Engineer: The target is a NIPSNAP domain-containing protein from Actinomycetes, possibly a single domain of it.

Target sequence: MYQLRFYTLRTAEALQDYATVHWPRHIPSLRAFGVTTHGIWTDHDADTHRLVALIAYPDGADPGEVTAAYMASPEFAADMRGFDIGNIVDVEEVLLDPAALSPLS

Starting nanobody, numbered sequentially: QVQLVETGGGLVQAGGSLRLSCAASGSTDSIRAMGWFRQAPGKEREFVATIRFYRDRTYYADSVKGRFTISRDNGKNMVYLQMHSLKPEDTAIYYCAARGIFGSSRPEYMDYWGQGTQVTVSS

Predicted starting complex, target first:
């Protein structure tokens, strides 16, 4: 099961910091929880302050249990160290099933 | 790290009103949305309403639109469900739920759950 995640940051500086410091930390930590990161992008329109991530949960996993466990972990605390979480003003997401011909299946 | 405690449940006559409250405590700075779900005896848990903290966007199940209102107390991590025109079919355990910065807004995948509060609507 795949998920697109959209993060809106308060400022361009917060977006840059989250994209270049903290999301790179999330990648190996998420993998330890069975979550694969397929890509991290910033919106081409810099005024949106938006980061987009594509992740995948392991087969049969409950995404809520997995993400709750990660957010409760010392890994998450370390990954967020130095970042004011208040700068993440919104998070949108959509769970996705691959279409029959999707290169990611 | 996040605990949710529901209050305000009880017994009410059909056509009556109740207001449910949910208090979030612990690592609440990570919460970006909260909501209400319910489970009647012998049924699966179902979505009732959610509120996203960014601009207080609200979403409702069709079965409660126009009768229930979700709101929150700015800066207090309190969410309310005002229920009007209650019907016997609204009888259920009502659960507060919350979503963090890695959570999902899908009803079945919320990150944090309360223990629930009983609402009973008699005819």
């Amino acid at each position: 099961m795949y998920q697109l995640r959209f993060y809106t940051l308060r400022t361009a500086e917060a977006l840059q910091d989250y994209a270049t410091v903290h999301w790179p930390r999330h990648i190996p930590s998420l993998r330890a929880f069975g979550v694969t990161t397929h890509g991290i992008w910033t919106d081409h329109d810099a005024d949106t302050h938006r980061l987009v991530a594509l992740i995948a949960y392991p087969d049969g996993a409950d995404p809520g249990e997995v993400t709750a466990a990660y957010m409760a972990s010392p890994e998450f605390a370390a990954d967020m160290r130095g970042f004011d979480i208040g700068n993440i003003v919104d998070v949108e997401e959509v769970l996705l099933d691959p279409a029959a011909l999707s290169p990611l299946s | 790290q996040v605990q949710l405690v529901e209050t305000g449940g009880g017994l009410v006559q059909a056509g009556g009103s109740l207001r449910l409250s949910c208090a979030a405590s612990g690592s609440t700075d990570s919460i970006r949305a909260m909501g209400w779900f319910r489970q009647a005896p012998g049924k699966e848990r179902e979505f009732v309403a959610t509120i996203r903290f960014y601009r207080d966007r609200t979403y409702y199940a069709d079965s409660v639109k126009g009768r229930f209102t979700i709101s929150r107390d700015n800066g207090k991590n309190m969410v309310y469900l005002q229920m009007h025109s209650l019907k016997p079919e609204d009888t259920a355990i009502y659960y507060c739920a919350a979503r963090g910065i890695f959570g999902s807004s899908r009803p079945e995948y919320m990150d944090y759950w309360g223990q629930g509060t009983q609402v009973t609507v008699s005819s």

Analyst: All structures and binding effects here are predicted by models and should not be taken as experimental results.

Engineer: What does R99K+D111E do in the binder's CDR3?

Analyst: Predicted binding is essentially unchanged. Both substitutions preserve charge, and neither the starting design nor this variant has a reliable pose from which to read contacts.

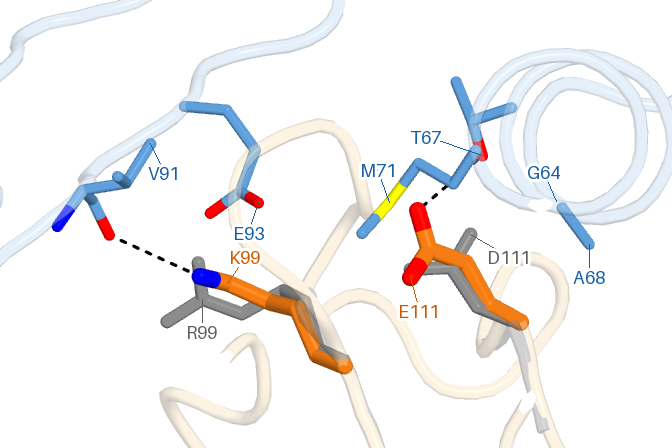
R99K+D111E near target G64, T67, M71 and V91, with old side chains in gray, new ones in orange and target residues in blue. In every panel, a dashed line is a polar contact in that particular model; only those that persist from model to model count as bonds in the text.

Engineer: And R99A+G103N+S105D, in the same loop?

Analyst: The calculation disfavors it. The loop loses a positive charge and a flexible glycine and gains an acid, but the pose is still uncertain, so contacts offer no explanation. The starting design remains the running best.

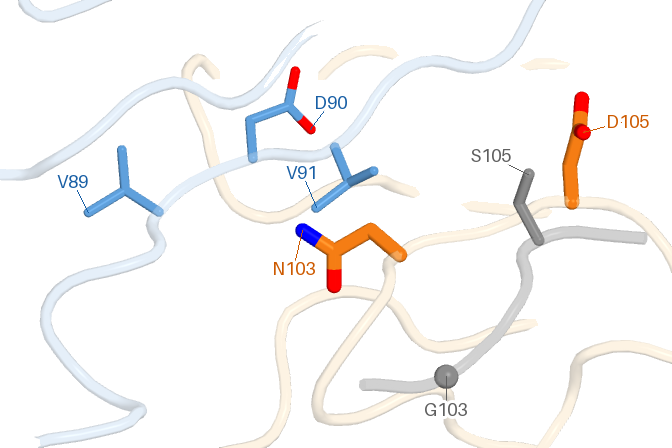
G103N+S105D with target V89, D90 and V91, the old binder laid onto the new pose.

Engineer: What about D111N alone?

Analyst: Predicted binding is far stronger. A well-defined pose emerges, with binder N111 against a target helix, hydrogen bonding to the G64 backbone and to T67 while resting against M71. Asparagine is about the size of aspartate, but it is neutral and can donate hydrogen bonds, which probably suits this spot better than either acid. This becomes the running best.

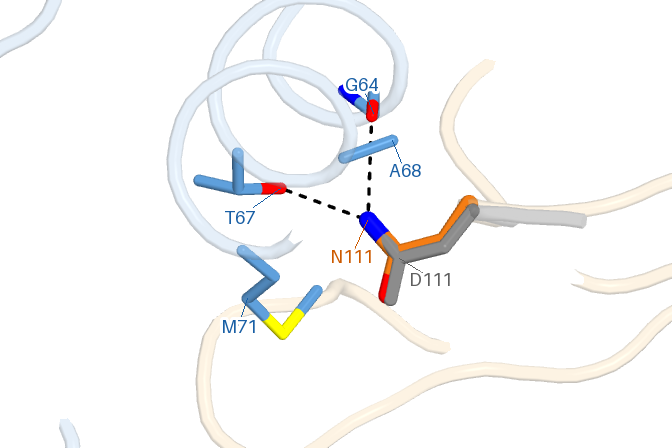
D111N beside target G64, T67, A68 and M71.

Engineer: How does S30I+E108Q fare, spanning CDR1 and CDR3?

Analyst: The pair is expected to enhance affinity, and both carry forward. Binder S30 only grazes target M71 and I85, whereas isoleucine nestles against these nonpolar side chains. Q108, like the glutamate, just brushes target D62, though removing a negative charge there may ease repulsion. Either could be responsible.

Elsewhere, binder G103 gains a backbone hydrogen bond to target Q3, and F102 loses one to target T67. Binder R99 settles against target V91, close to the like charge of target R5.

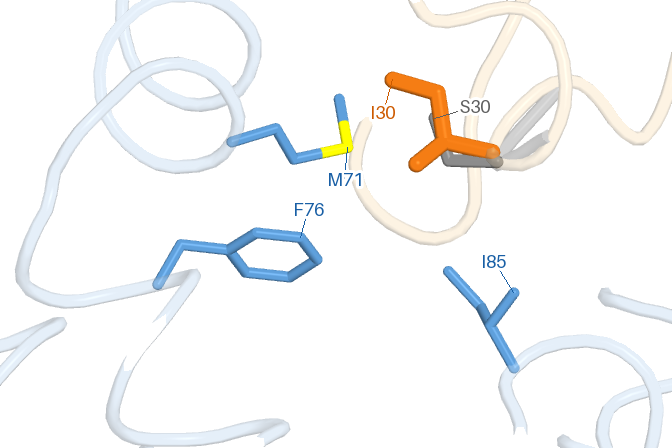
S30I with target M71, F76 and I85.

Engineer: What happens with Y54L+R99M+G100I?

Analyst: It is predicted to destabilize the complex severely, and the pose becomes unreliable. In the running best, Y54 of CDR2 lies against target strand residues V89 and D90, R99 hydrogen bonds to the target's V91 backbone, and G100 skims target M71. Losing the aromatic ring or crowding the glycine site could hurt, but the effects cannot be separated.

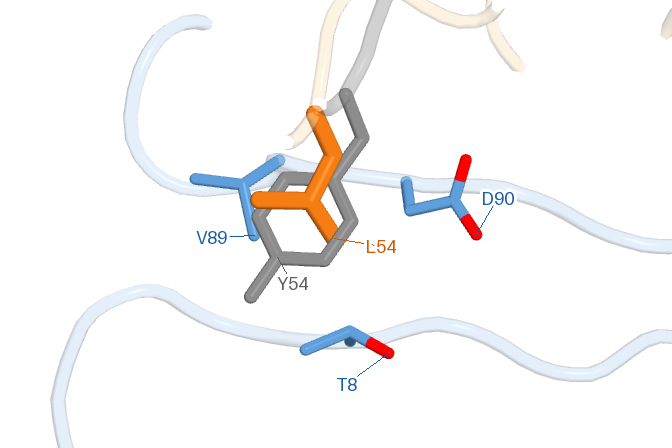
Y54L near target T8, V89 and D90.

Engineer: And Y54F+I101P+Y109A?

Analyst: Predicted binding is much weaker, with no dependable pose. Binder I101 normally sits among target F76, I85, I88 and V91, its backbone hydrogen bonding to R5 and Y7. Proline lacks a backbone NH and restricts the loop. Alanine also removes the binder's Y109 ring from target M1, D62, P63 and L95. Both look costlier than the lost hydroxyl at 54, though that is an inference.

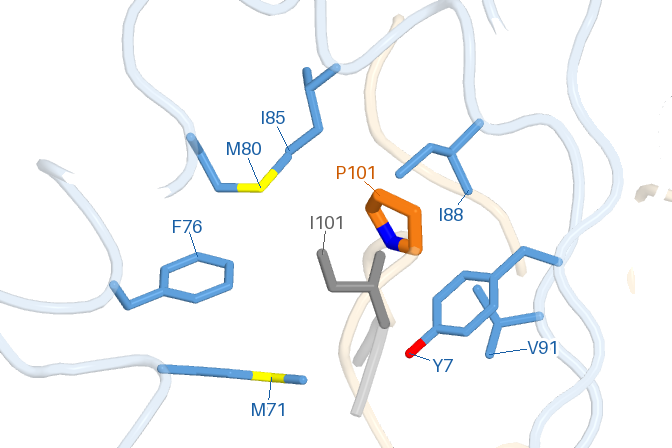
I101P among target Y7, F76, I85, I88 and V91.

Engineer: Where does D29L+R99H+R106S land?

Analyst: It is expected to reduce affinity. Contact thins at each binder position: 29 with target I85, 99 with V91, and 106 with L95. Histidine gives up the hydrogen bond to V91 as well. Relief from the like charge of target R5, and a new contact between binder I30 and target F76, apparently do not compensate.

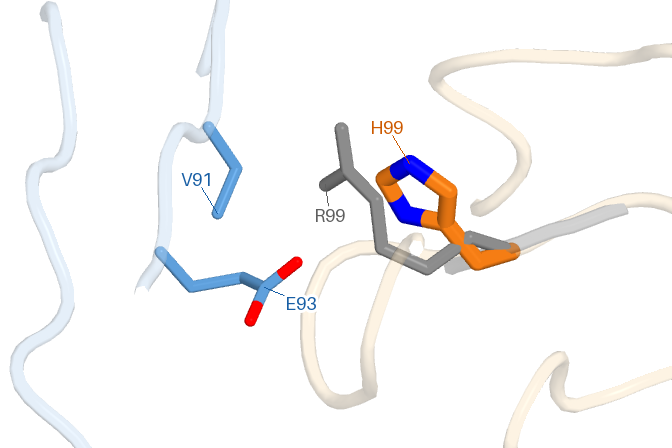
R99H beside target V91 and E93.

Engineer: What about S104G+Y109H+Y112F, all in CDR3?

Analyst: The calculation shows no clear preference, so the running best stands. Glycine forfeits the serine's hydrogen bond to target E93 and its contact with L95, and F112 only brushes target A68, where tyrosine sat snugly. H109 keeps target P63, loses M1, D62 and L95, and gains Y57 and a hydrogen bond to Q3. Binder F102 and Q108 add backbone hydrogen bonds to target R5 and G64, respectively, so gains may offset losses.

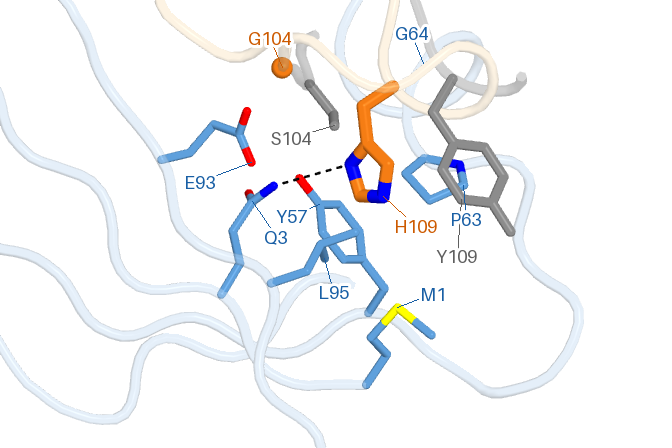
S104G+Y109H with target Q3, Y57, P63, E93 and L95.

Engineer: How about G100A+I101V+Y109L?

Analyst: This is strongly disfavored by the calculation, and the pose shifts. A100 still only skims target M71. The shorter V101 retains target I85 and I88 but loses F76, V91 and the backbone bonds to R5 and Y7. L109 finds no lasting contact. Hydrophobicity alone seems insufficient, with reach and shape probably mattering too.

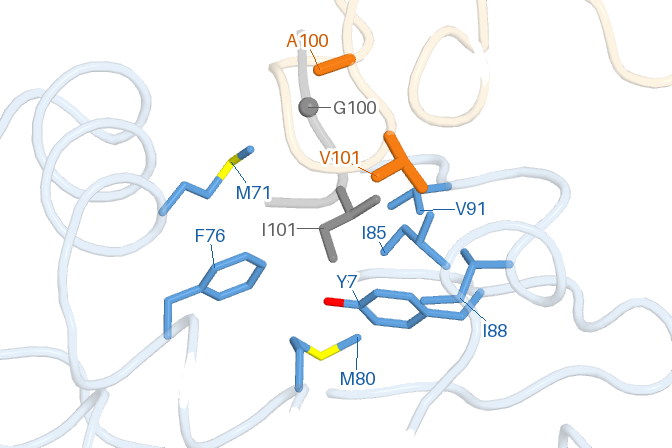
G100A+I101V near target M71, F76, I85, I88 and V91.

Engineer: What comes of D29E+I101E+S104R?

Analyst: Predicted binding falls sharply, and no pose can be trusted. Binder D29 had rested against target I85, and S104 had bonded to target E93. The likeliest problem is glutamate at 101, since burying a charge in the isoleucine's nonpolar site is costly, but a bulky arginine at 104 could contribute.

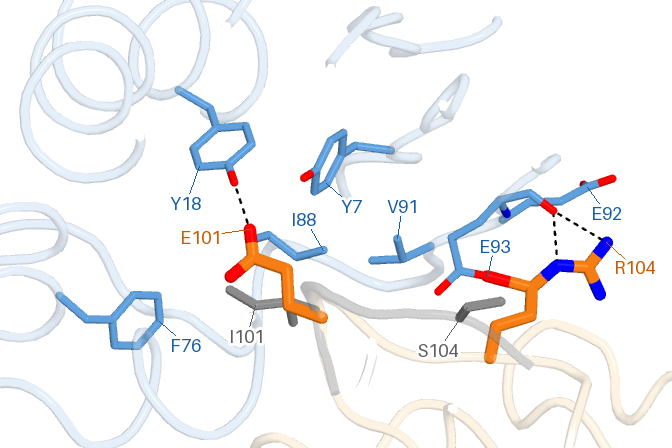
I101E+S104R with target F76, I88, V91 and E93.

Engineer: And F102W+G103Q?

Analyst: The pair is expected to reduce affinity greatly. Binder F102 occupies a pocket among the target's helices, lined by W23, H26, L30, T67, Y70, M71 and F76. Tryptophan keeps only M71 and F76 of these, lying toward M80, I85 and I88 instead. Q103 loses the glycine's backbone bonds to target Q3 and R5. The pose moves, breaking the salt bridge from binder R52 to target E92. Either larger side chain may be too much for this stretch.

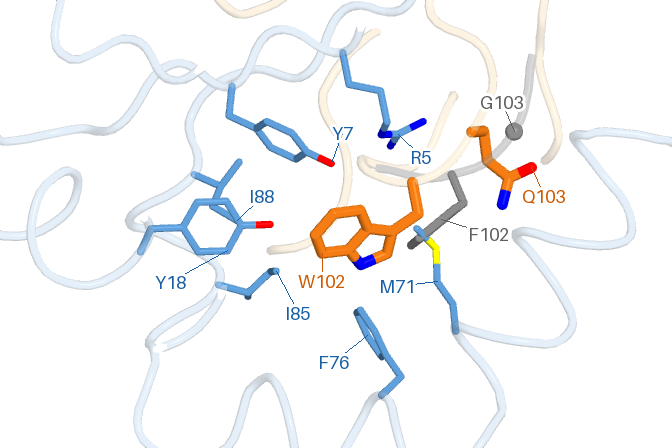
F102W+G103Q with target R5, M71, F76, I85 and I88, the old binder laid onto the new pose.

Engineer: What does R99A+Y109F+M110I give?

Analyst: It is predicted to stabilize the complex and becomes the running best. A99 gives up target V91 but removes the positive charge near target R5. F109 keeps target M1, P63 and L95, trading D62 and a backbone bond with G64 for Q3 and Y57; a ring without a hydroxyl may suit this largely nonpolar patch. I110, like methionine, only grazes target G64.

Binder R106 gains a salt bridge to target E93 as S105 loses its bonds there, and F102 regains its bond to target T67. No single substitution can take the credit, and R99A also appeared in a disfavored combination earlier.

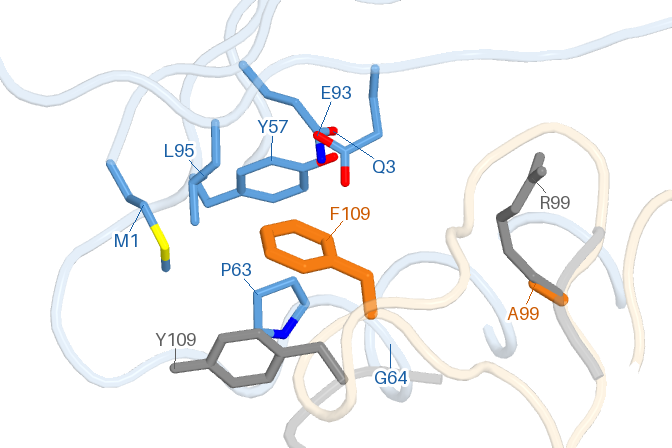
R99A+Y109F with target M1, Q3, Y57, P63 and L95.

Engineer: What about S104H by itself?

Analyst: Predicted binding is far weaker. Histidine touches and hydrogen bonds to target E93 just as serine does, but the salt bridge from binder R106 to E93 disappears. The ring may crowd out that pairing, although the contacts only partly explain so large a drop.

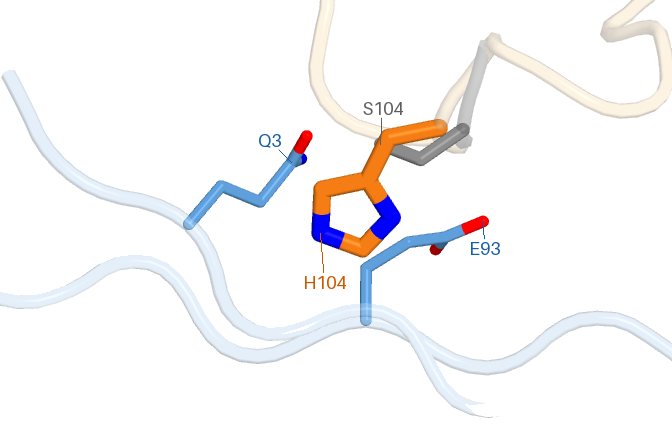
S104H beside target Q3 and E93.

Engineer: And F102I alone?

Analyst: The calculation heavily disfavors it. Isoleucine still meets target T67, Y70 and M71 but no longer reaches W23, H26, L30 or F76, and its backbone bonds to R5 rather than T67. Binder R106 also loses its salt bridge. This isolated substitution suggests that the pocket needs phenylalanine's long, flat side chain to fill it.

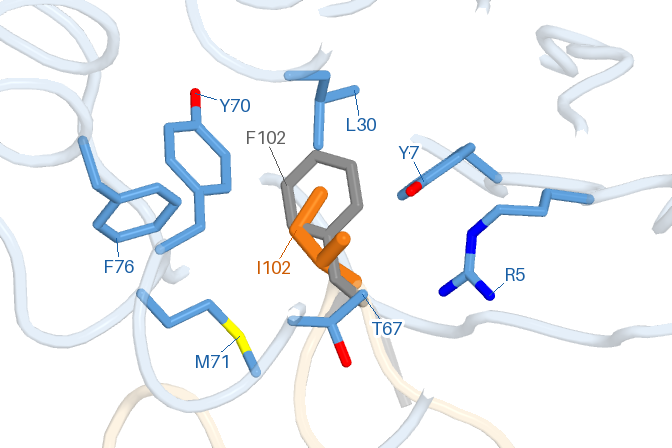
F102I among target R5, L30, T67, Y70, M71 and F76.

Engineer: How does D29L+Y54D+F102Q turn out?

Analyst: It is predicted to destabilize the complex badly, leaving no credible pose. Glutamine replaces the pocket-filling ring with a polar group, and aspartate at 54 could repel target D90. Both are plausible causes, while the effect of L29, at the position facing target I85, cannot be singled out.

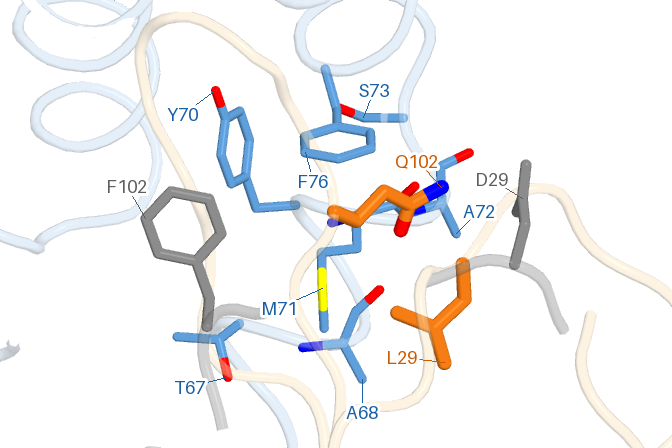
D29L+F102Q with target T67, Y70, M71 and F76, the variant laid onto the earlier design's pose.

Engineer: What does R52K do in CDR2?

Analyst: Expected affinity stays about level, so arginine remains. Binder R52 forms salt bridges with target D90 and E92. Lysine keeps the D90 bridge and exchanges E92 for a hydrogen bond to the V91 backbone, suggesting that either positive residue can serve this acidic strand.

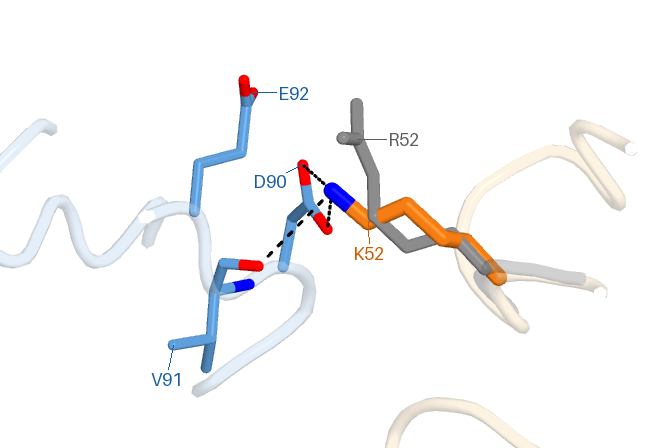
R52K with target D90, V91 and E92.

Engineer: Which design is best overall?

Analyst: The one carrying S30I+R99A+E108Q+Y109F+M110I+D111N. Its predicted binding is far stronger than the starting design's, and its interface is modelled with confidence.

Final sequence: QVQLVETGGGLVQAGGSLRLSCAASGSTDIIRAMGWFRQAPGKEREFVATIRFYRDRTYYADSVKGRFTISRDNGKNMVYLQMHSLKPEDTAIYYCAAAGIFGSSRPQFINYWGQGTQVTVSS

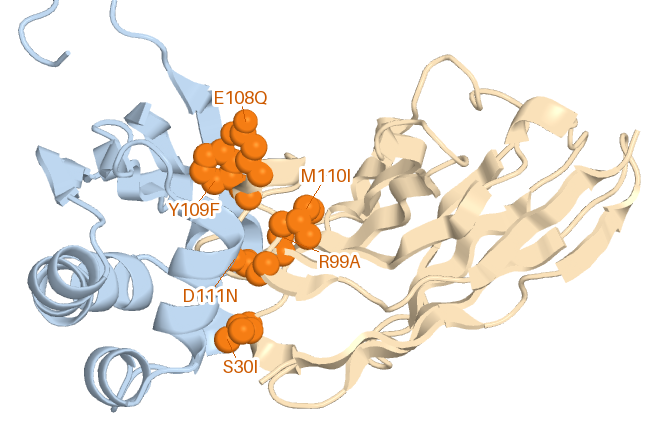
The whole final complex, with the target in pale blue, the binder in pale orange and side chains that differ from the start as orange spheres.

Engineer: So what does this target want from a binder?

Analyst: The predictions favor a CDR3 with phenylalanine at 102 in the helical pocket and a neutral amide at 111 bonding to target G64 and T67. They also favor small serine at 104, leaving R106 paired with target E93. Single substitutions support these choices.

The evidence from combined substitutions is less direct, but points to isoleucine at 101 and glycine at 103, with their backbones bonding to the target strand around R5. It also supports a ring at 109 near target P63 and L95, isoleucine at 30 against target M71 and I85, and tyrosine at 54 beside target V89. At 52, either arginine or lysine can face target D90.

The calculations argue against an acid at 111, bulk at 104, and smaller or polar replacements at 102. More tentatively, avoid enlarging 102 and 103 together, or putting proline, a charge or a shorter side chain at 101.